Engineer: The target is the bacterial heat shock protein HspQ.

Target sequence: MASSNNAKFSIGETVKHRHFDFRGVIYDVDFEFNNSEEWYQSIPKDVRPRKDQPFYHLLAESNDVTYEAYVSEQNLLLDKSKEPVKHPLIEEIFSGKKGSNYFKISN

Starting minibinder sequence: MKLEKVIEKFKEFLKELAEFDIFIGISGIANIAIALIKAEGLDVKDPEVKKAVVERMSETLESLKYIDKEEAVKLLKKYLDEKIAELQ

Predicted starting complex, target first:
């Protein structure tokens, strides 16, 4: 059995950035880039990600600041730390945590 | 001088995030603004500091293609006021 075009990460998983001191919990997935073209073109060409990959919406923390972030799959790794992410919206979106994974109670 | 440092560090930080393909929402921008204001020893509750930060950071957001200036002013002011009200 072969699987292609699947997102590497799932909603509720904790990820970290390859290069920036940053971690977050995935709360939504775009299977291709779906944000401002103007902003995309503002990314320096030599580091501009391909649009035809998943981009993840993250409840993120970095250096004691929290924010909602949007990052390409190519720049993310699983974060196997069991430390909670301290984003204030986590408790609004997720019901609990098991290890590094957050889960929802179904709608 | 301190305000100019705040604005320059803000611009440098957003440019750094773009180099790592990290887009952040305006609520998070307000968190960054508060952190930078405090780091330079300015009072986040000072109305003159808030006014100047809103104006200057909104100009920066537009120049970096985040959002147009008019919408940035509206949202950044809203989120800064909300987050400052939560401080003791």
């Amino acid at each position: 059995m072969a699987s292609s075009n699947n997102a590497k990460f799932s909603i509720g998983e904790t990820v970290k950035h390859r290069h920036f001191d940053f971690r977050g919990v995935i709360y939504d997935v775009d299977f291709e880039f779906n944000n401002s073209e103007e902003w995309y073109q503002s990314i320096p060409k030599d580091v501009r990600p391909r649009k035809d990959q998943p981009f993840y919406h993250l409840l993120a923390e970095s250096n004691d600041v929290t924010y909602e972030a949007y990052v390409s799959e190519q720049n993310l790794l699983l974060d196997k730390s069991k430390e909670p992410v301290k984003h204030p919206l986590i408790e609004e979106i997720f019901s609990g945590k098991k290890g590094s994974n957050y889960f929802k109670i179904s709608n | 001088m301190k305000l100019e440092k705040v604005i320059e560090k803000f611009k440098e930080f957003l440019k750094e995030l773009a180099e790592f393909d990290i887009f952040i929402g305006i609520s998070g921008i307000a968190n960054i603004a508060i952190a930078l204001i405090k780091a330079e020893g300015l009072d986040v509750k000072d109305p003159e500091v808030k006014k100047a930060v809103v104006e200057r950071m909104s100009e920066t957001l537009e120049s970096l293609k985040y959002i147009d200036k008019e919408e940035a002013v509206k949202l950044l002011k809203k989120y800064l006021d909300e987050k400052i009200a939560e401080l003791q």

Analyst: All the structures and binding effects we discuss are computed predictions, not measurements.

Engineer: The first mutant is Y66L, in a binder loop where Tyr66 rests against the target's Trp39. Is it predicted to bind more tightly than the starting design?

Analyst: No, less tightly. The mutant has no reliable placement on the target, so its contacts are unknown. Leucine probably cannot match the broad, flat surface that an aromatic ring offers tryptophan. Tyr66 stays.

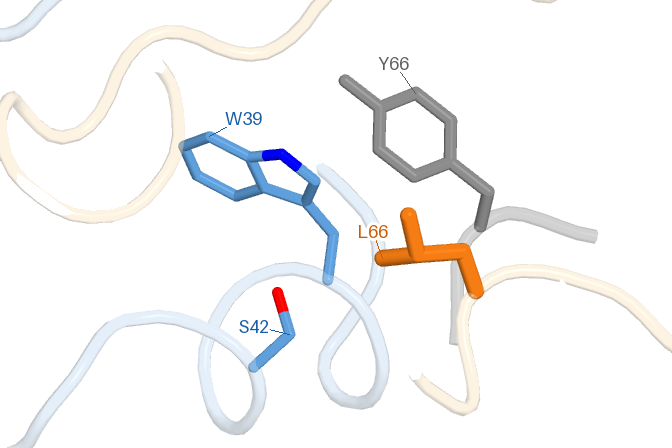
Y66L near target Trp39 and Ser42, with the old side chain in gray, the new one in orange and target residues in blue. In every panel, a dashed line is a polar contact in that particular model; some don't hold up in repeat predictions, and the text doesn't count them.

Engineer: In the binder's first helix, Glu19 touches target Pro44. Verdict on E19Y?

Analyst: Beneficial, by prediction. Tyr19 keeps the contact with target Pro44 and also reaches Val47. Both are nonpolar loop residues, which likely suit a ring better than a charged carboxylate. This mutant becomes the current lead.

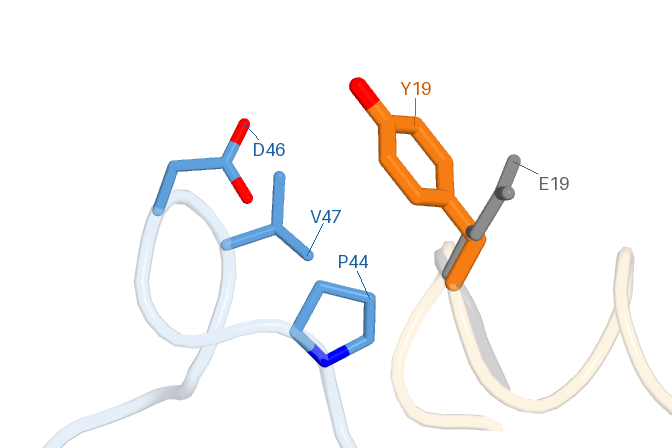
E19Y beside target Pro44, Asp46 and Val47.

Engineer: Gly28, in the binder's second helix, only grazes target Thr66 and Tyr67. Quick sanity check on G28K: gain, loss, or wash?

Analyst: A large predicted loss, with no dependable bound arrangement. Having no side chain may let glycine sit close to the target's strand, where lysine would find no room.

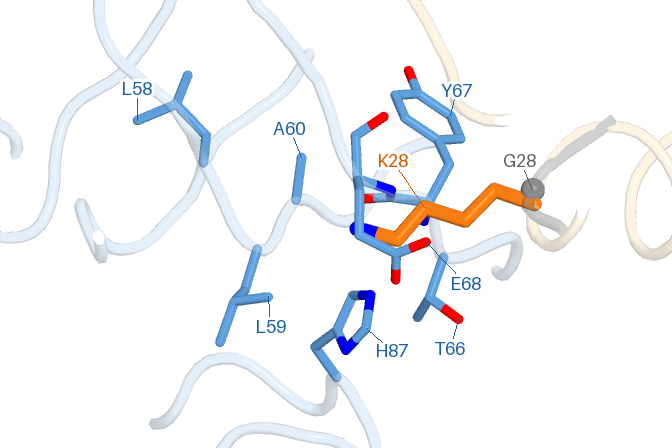
G28K overlaid on the earlier design's pose, near target residues including Thr66, Tyr67 and Glu68.

Engineer: F13Y and D21G come together. Phe13, in the binder's first helix, contacts target Phe20. Asp21, in the following loop, touches target Pro49 and hydrogen-bonds to Ser72 and Asn75. Is this mutant expected to bind more tightly than the current lead?

Analyst: Yes, more tightly. Tyr13 still meets target Phe20 and adds a hydrogen bond to Tyr67, while Gly21 gives up the aspartate's bonds and only skims the surface. Elsewhere, the backbone of binder Phe20 gains a hydrogen bond to target Asn75, and binder Ile32 settles against target Tyr67. The new hydroxyl or a more flexible loop could be responsible, but neither replacement appears alone. Both carry forward.

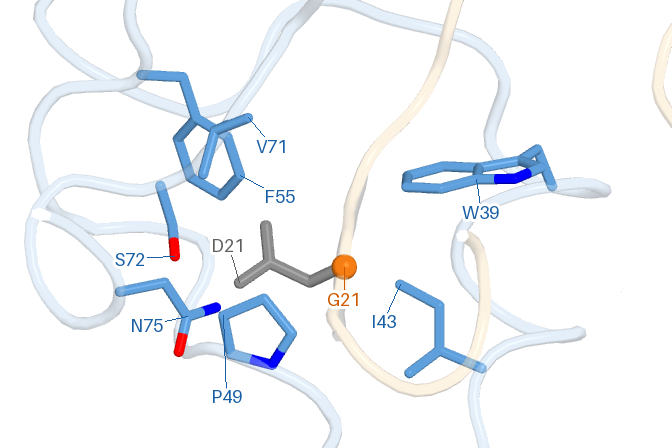
D21G among target residues including Pro49, Ser72 and Asn75.

Engineer: Lys77, in the binder's fourth helix, has no lasting contact with the target. Verdict on K77E?

Analyst: Neutral in the predictions. Glu77 doesn't engage the target either, which is presumably why reversing the charge matters so little. The current lead keeps lysine.

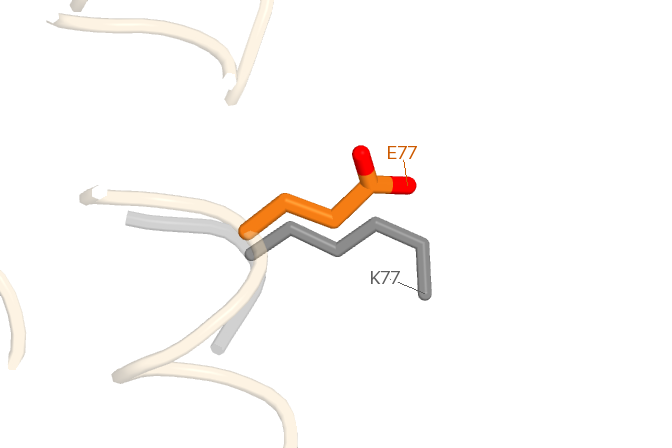
K77E, with no target residue near enough to be drawn.

Engineer: The binder's own Phe20, in the first helix, lies against target His17, His19 and Phe20, and its backbone hydrogen-bonds to His17 and Asn75. Is F20K a gain, a loss, or a wash?

Analyst: A computed loss. Lys20 reaches the same rings and keeps the backbone bond to target His17, but loses the one to Asn75. A flexible, charged chain likely fills this aromatic patch less well than phenylalanine.

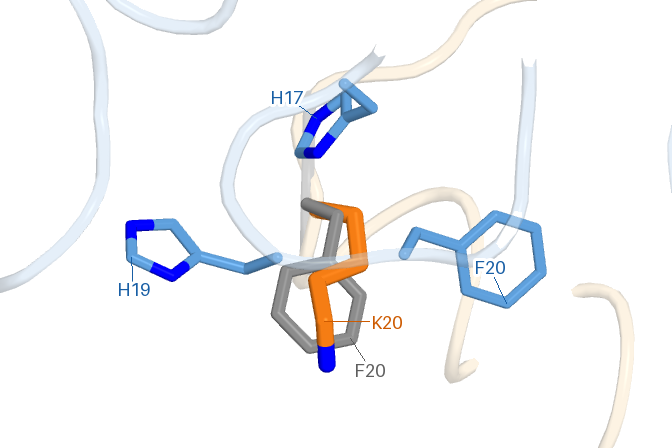
F20K beside target His17, His19 and Phe20.

Engineer: Now Y19R with I32V. Binder Tyr19 covers target Pro44 and Val47, and Ile32, in the binder's second helix, touches target Tyr67. Does the modelled mutant bind more tightly than the current lead?

Analyst: No, about as tightly. Arg19 exchanges the nonpolar contacts for a salt bridge to target Asp46, and Val32 still reaches target Tyr67. The salt bridge may make up for the lost packing, though the effects of the replacements can't be separated. Neither is kept.

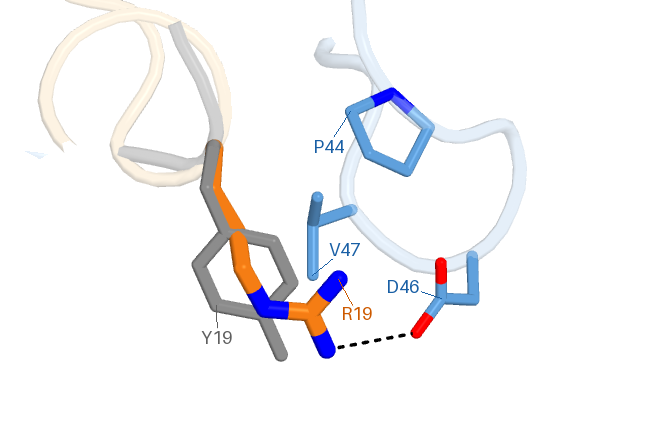
Y19R near target Pro44, Asp46 and Val47.

Engineer: Binder loop residue Phe23 nestles against target Trp39 and Tyr70, with a backbone-to-backbone hydrogen bond to Tyr70. Verdict on F23P?

Analyst: Strongly detrimental to predicted binding, and no trustworthy complex emerges. Proline removes the aromatic ring, lacks a backbone NH and restricts the loop's shape. Any of these could spoil pairing with the target's strand.

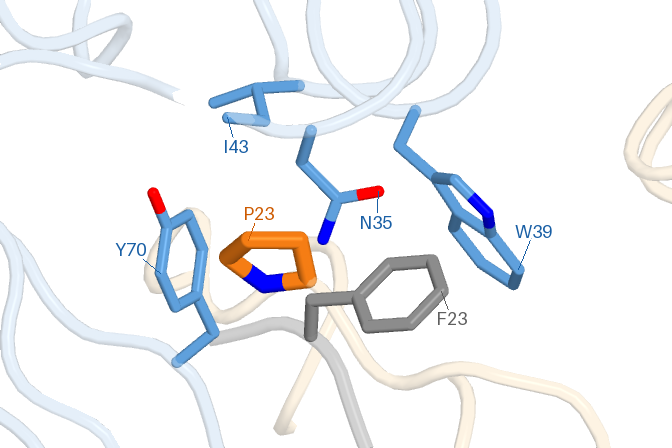
F23P with target Asn35, Trp39, Ile43 and Tyr70.

Engineer: Leu17, in the binder's first helix, contacts target Phe20, and Ile24, in the binder's loop, contacts target Tyr67 and Ala69. Quick check on L17V plus I24V: gain, loss, or wash?

Analyst: A predicted loss. Val17 still touches target Phe20, and Val24 keeps target Tyr67 but falls short of Ala69. Binder Tyr13 picks up packing with target Tyr67 and a hydrogen bond to Ser62, which evidently isn't enough. The shorter side chains probably fit less snugly, though either replacement could account for the cost.

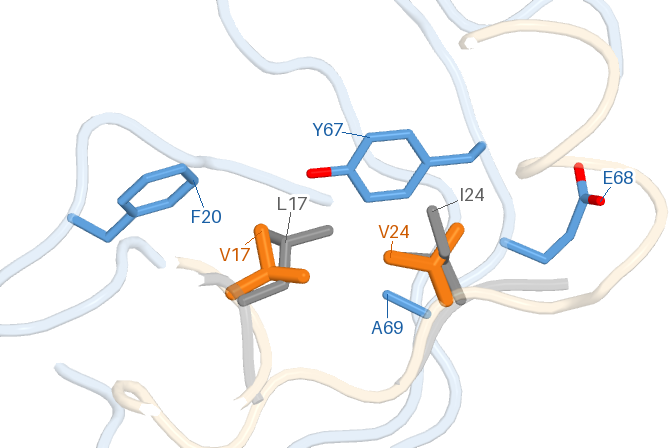
L17V and I24V with target Phe20, Tyr67, Glu68 and Ala69.

Engineer: Gly25, in that same binder loop, shares a main-chain hydrogen bond with target Glu68. Is G25K predicted to bind more tightly than the current lead?

Analyst: No, roughly as tightly. Lys25 preserves that bond, lies along target Glu68 and hydrogen-bonds to Tyr27 and His57, while binder Ile24 loses touch with target Ala69. The gains and the loss may cancel, so extra contacts need not mean improvement. Gly25 stays.

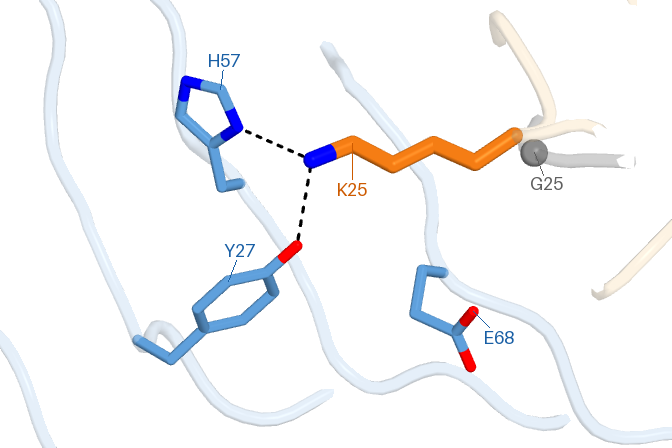
G25K near target Tyr27, His57 and Glu68.

Engineer: Y19E restores the starting residue where binder Tyr19 now meets target Pro44 and Val47. What's the verdict?

Analyst: Detrimental, as modelled. Glu19 hardly reaches either residue. That supports the idea that the ring's packing is useful, and a negative charge may also be unwelcome near target Asp46.

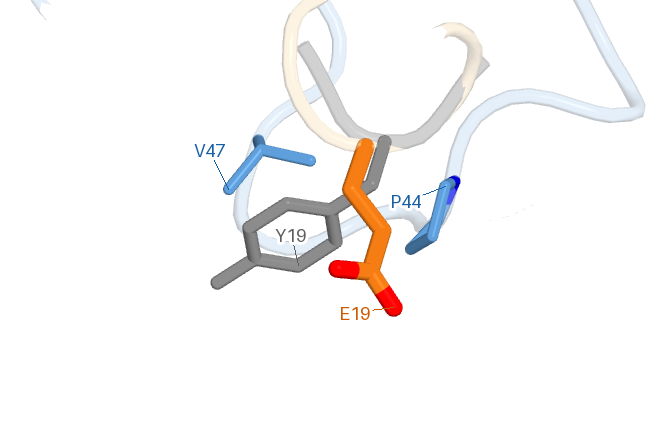
Y19E beside target Pro44 and Val47.

Engineer: Back to binder Ile24, which sits on target Tyr67 and Ala69. Gain, loss, or wash for I24K?

Analyst: A large computed loss, and the binder can't be placed with any certainty. Those strand residues offer a largely nonpolar surface, and burying a charge there without a partner would likely be costly.

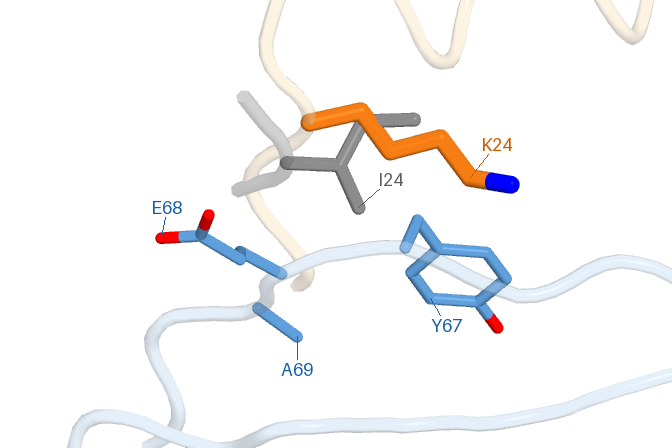
I24K with target Tyr67, Glu68 and Ala69.

Engineer: Glu16 and Leu17, in the binder's first helix, both lean on target Phe20. Should we expect E16D with L17P to bind more tightly than the current lead?

Analyst: No, the prediction is far weaker binding, with no convincing docked structure. Proline is the natural suspect because it interrupts a helix's backbone hydrogen bonding. But aspartate is shorter than glutamate and less suited to helices, so it may contribute too.

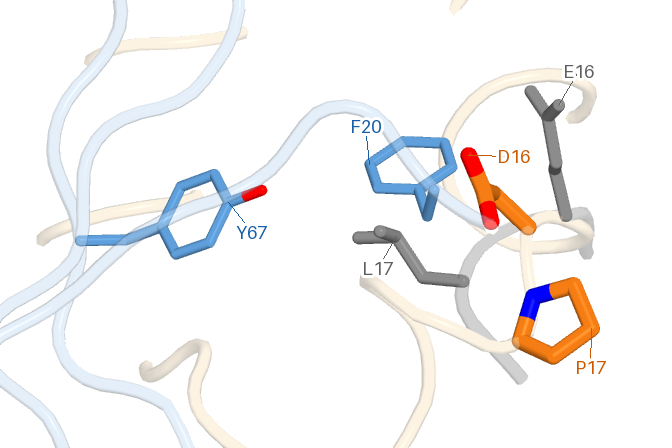
E16D and L17P overlaid on the earlier design's pose, near target Phe20 and Tyr67.

Engineer: Binder Phe20 again, with its ring against target His17, His19 and Phe20. Verdict on F20V?

Analyst: Detrimental to predicted binding. Val20 retains the backbone bonds and still touches target His17 and Phe20, but no longer His19. Since lysine also falls short here, the site seems to favor a large ring over either length or nonpolar character alone.

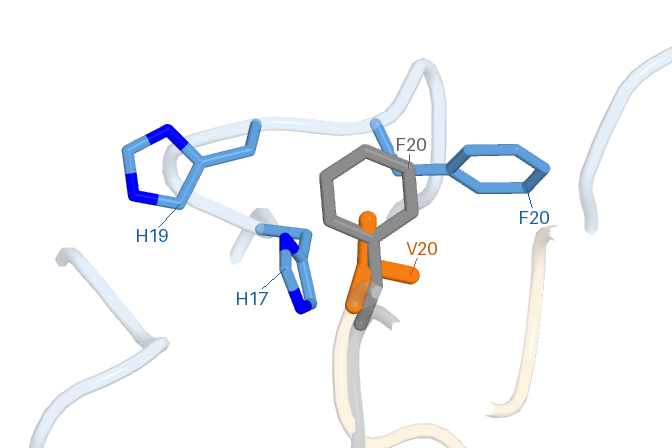
F20V beside target His17, His19 and Phe20.

Engineer: Leu64, in the binder's third helix, just brushes target Trp39 and Ser42. Quick sanity check on L64Y: gain, loss, or wash?

Analyst: A predicted wash. Tyr64 stays just as peripheral. Binder Phe20 loses its backbone bond to target Asn75, and binder Ile32 its contact with target Tyr67, and the contacts don't explain why that costs so little. Leu64 remains.

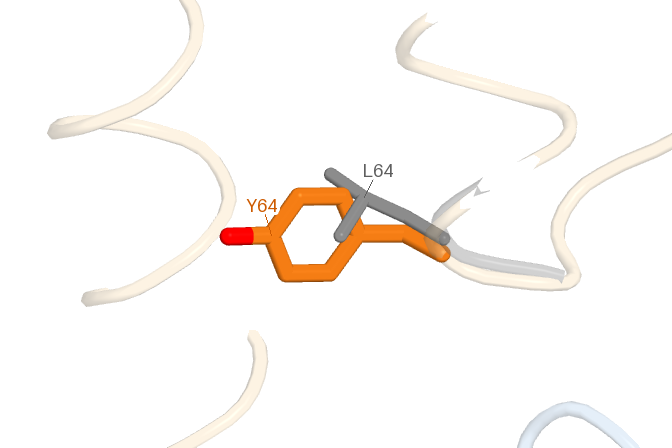
L64Y, with no target residue close enough to appear.

Engineer: Asn31, in the binder's second helix, hydrogen-bonds to target Thr66, including its backbone. Does N31Y come out binding more tightly than the current lead?

Analyst: No, much less tightly in the prediction. Tyr31 loses those bonds and touches target Pro88 instead, while binder Tyr13 comes away from target Phe20. A small polar side chain seems to fasten this helix to the strand, and a bulky ring may shift the binder's seating.

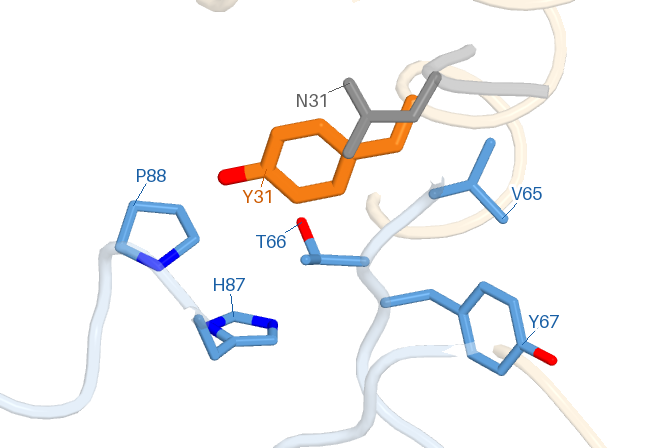
N31Y among target residues including Thr66, Tyr67 and Pro88.

Engineer: Ala18, in the binder's first helix, makes only glancing contact with target Trp39 and Ile43. Verdict on A18K?

Analyst: Beneficial, as computed. Lys18 stretches across target Trp39, Ser42 and Ile43 and hydrogen-bonds to Ser42. Its hydrocarbon stem likely covers surface that alanine can scarcely reach, while its amino group supplies a polar partner. A18K joins the current lead.

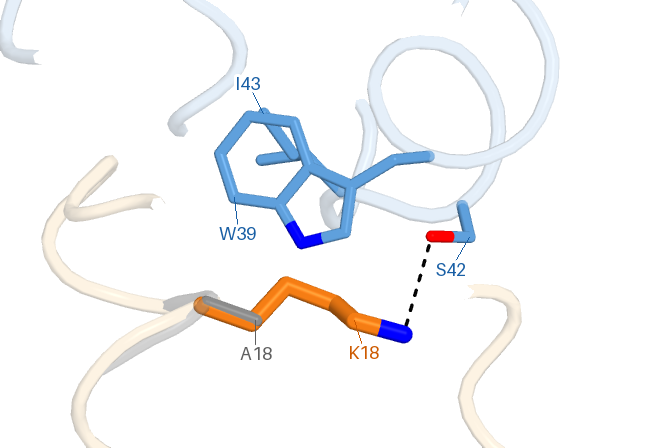
A18K with target Trp39, Ser42 and Ile43.

Engineer: In this lead, binder Tyr19 rests on target Val47. Is Y19N a gain, a loss, or a wash?

Analyst: A modelled loss. Asn19 only grazes target Pro44 and Val47. It is probably too short and polar to cover that patch, and it cannot form a salt bridge as arginine does.

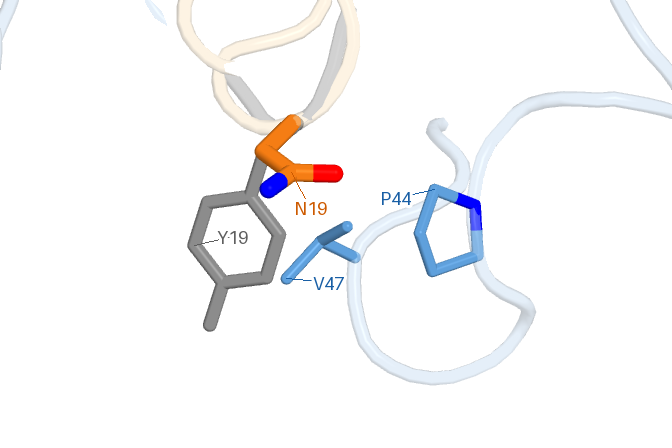
Y19N beside target Pro44 and Val47.

Engineer: Binder Phe23 now contacts target Asn35, Trp39 and Tyr70. Is F23I predicted to bind more tightly than the current lead?

Analyst: No, less tightly. Ile23 touches the same residues and keeps the backbone bond to target Tyr70, but binder Gly25 loses its bond to target Glu68. Isoleucine branches close to the backbone, which may disturb the loop's alignment, and it offers no flat face to the neighboring rings.

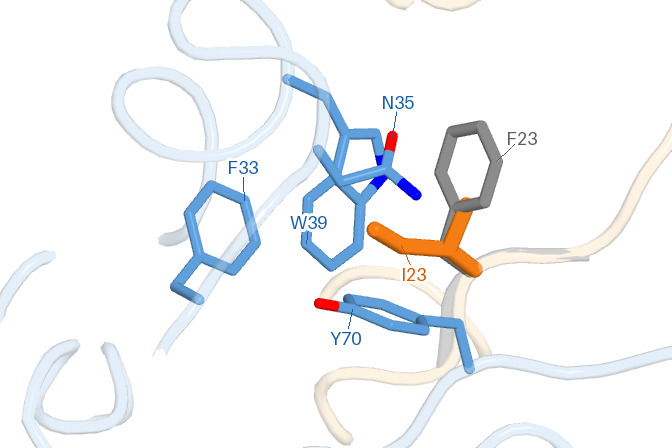
F23I with target Phe33, Asn35, Trp39 and Tyr70.

Engineer: Which design is best overall?

Analyst: The one carrying F13Y, A18K, E19Y and D21G. It is predicted to bind far better than the starting design, and its interface is modelled with confidence.

Final sequence: MKLEKVIEKFKEYLKELKYFGIFIGISGIANIAIALIKAEGLDVKDPEVKKAVVERMSETLESLKYIDKEEAVKLLKKYLDEKIAELQ

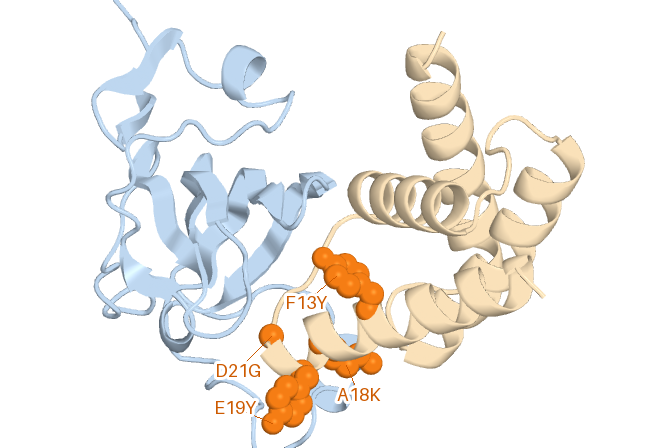
The whole final complex, with the target in pale blue, the binder in pale orange and side chains that differ from the start as orange spheres.

Engineer: So what does HspQ want from a binder?

Analyst: The predictions favor a nonpolar loop paired with the target's strand, with the backbones of binder Phe23 and Gly25 bonded to target Tyr70 and Glu68. Of the residues tried, an aromatic ring does best at binder position 23 and isoleucine at 24. Binder Ile22, never varied, sits against target His17, Phe20, Phe22 and Val71.

They also favor an intact first helix that gathers binder Tyr13, Glu16, Leu17 and Phe20 around target Phe20, with a ring at binder position 20. Tyr13 and Gly21 are supported only as a pair. Binder position 18 benefits from lysine's reach toward target Trp39, Ser42 and Ile43, and position 19 from tyrosine against target Val47, with arginine a possible alternative. Farther along, the predictions favor keeping the binder's small, polar Asn31 at target Thr66 and its aromatic Tyr66 at target Trp39.

On the binder, they argue against lysine at 24 or 28, a bulky ring at 31, glutamate or asparagine at 19, shortening 17 and 24 together, and proline at 23 or, probably, within the first helix.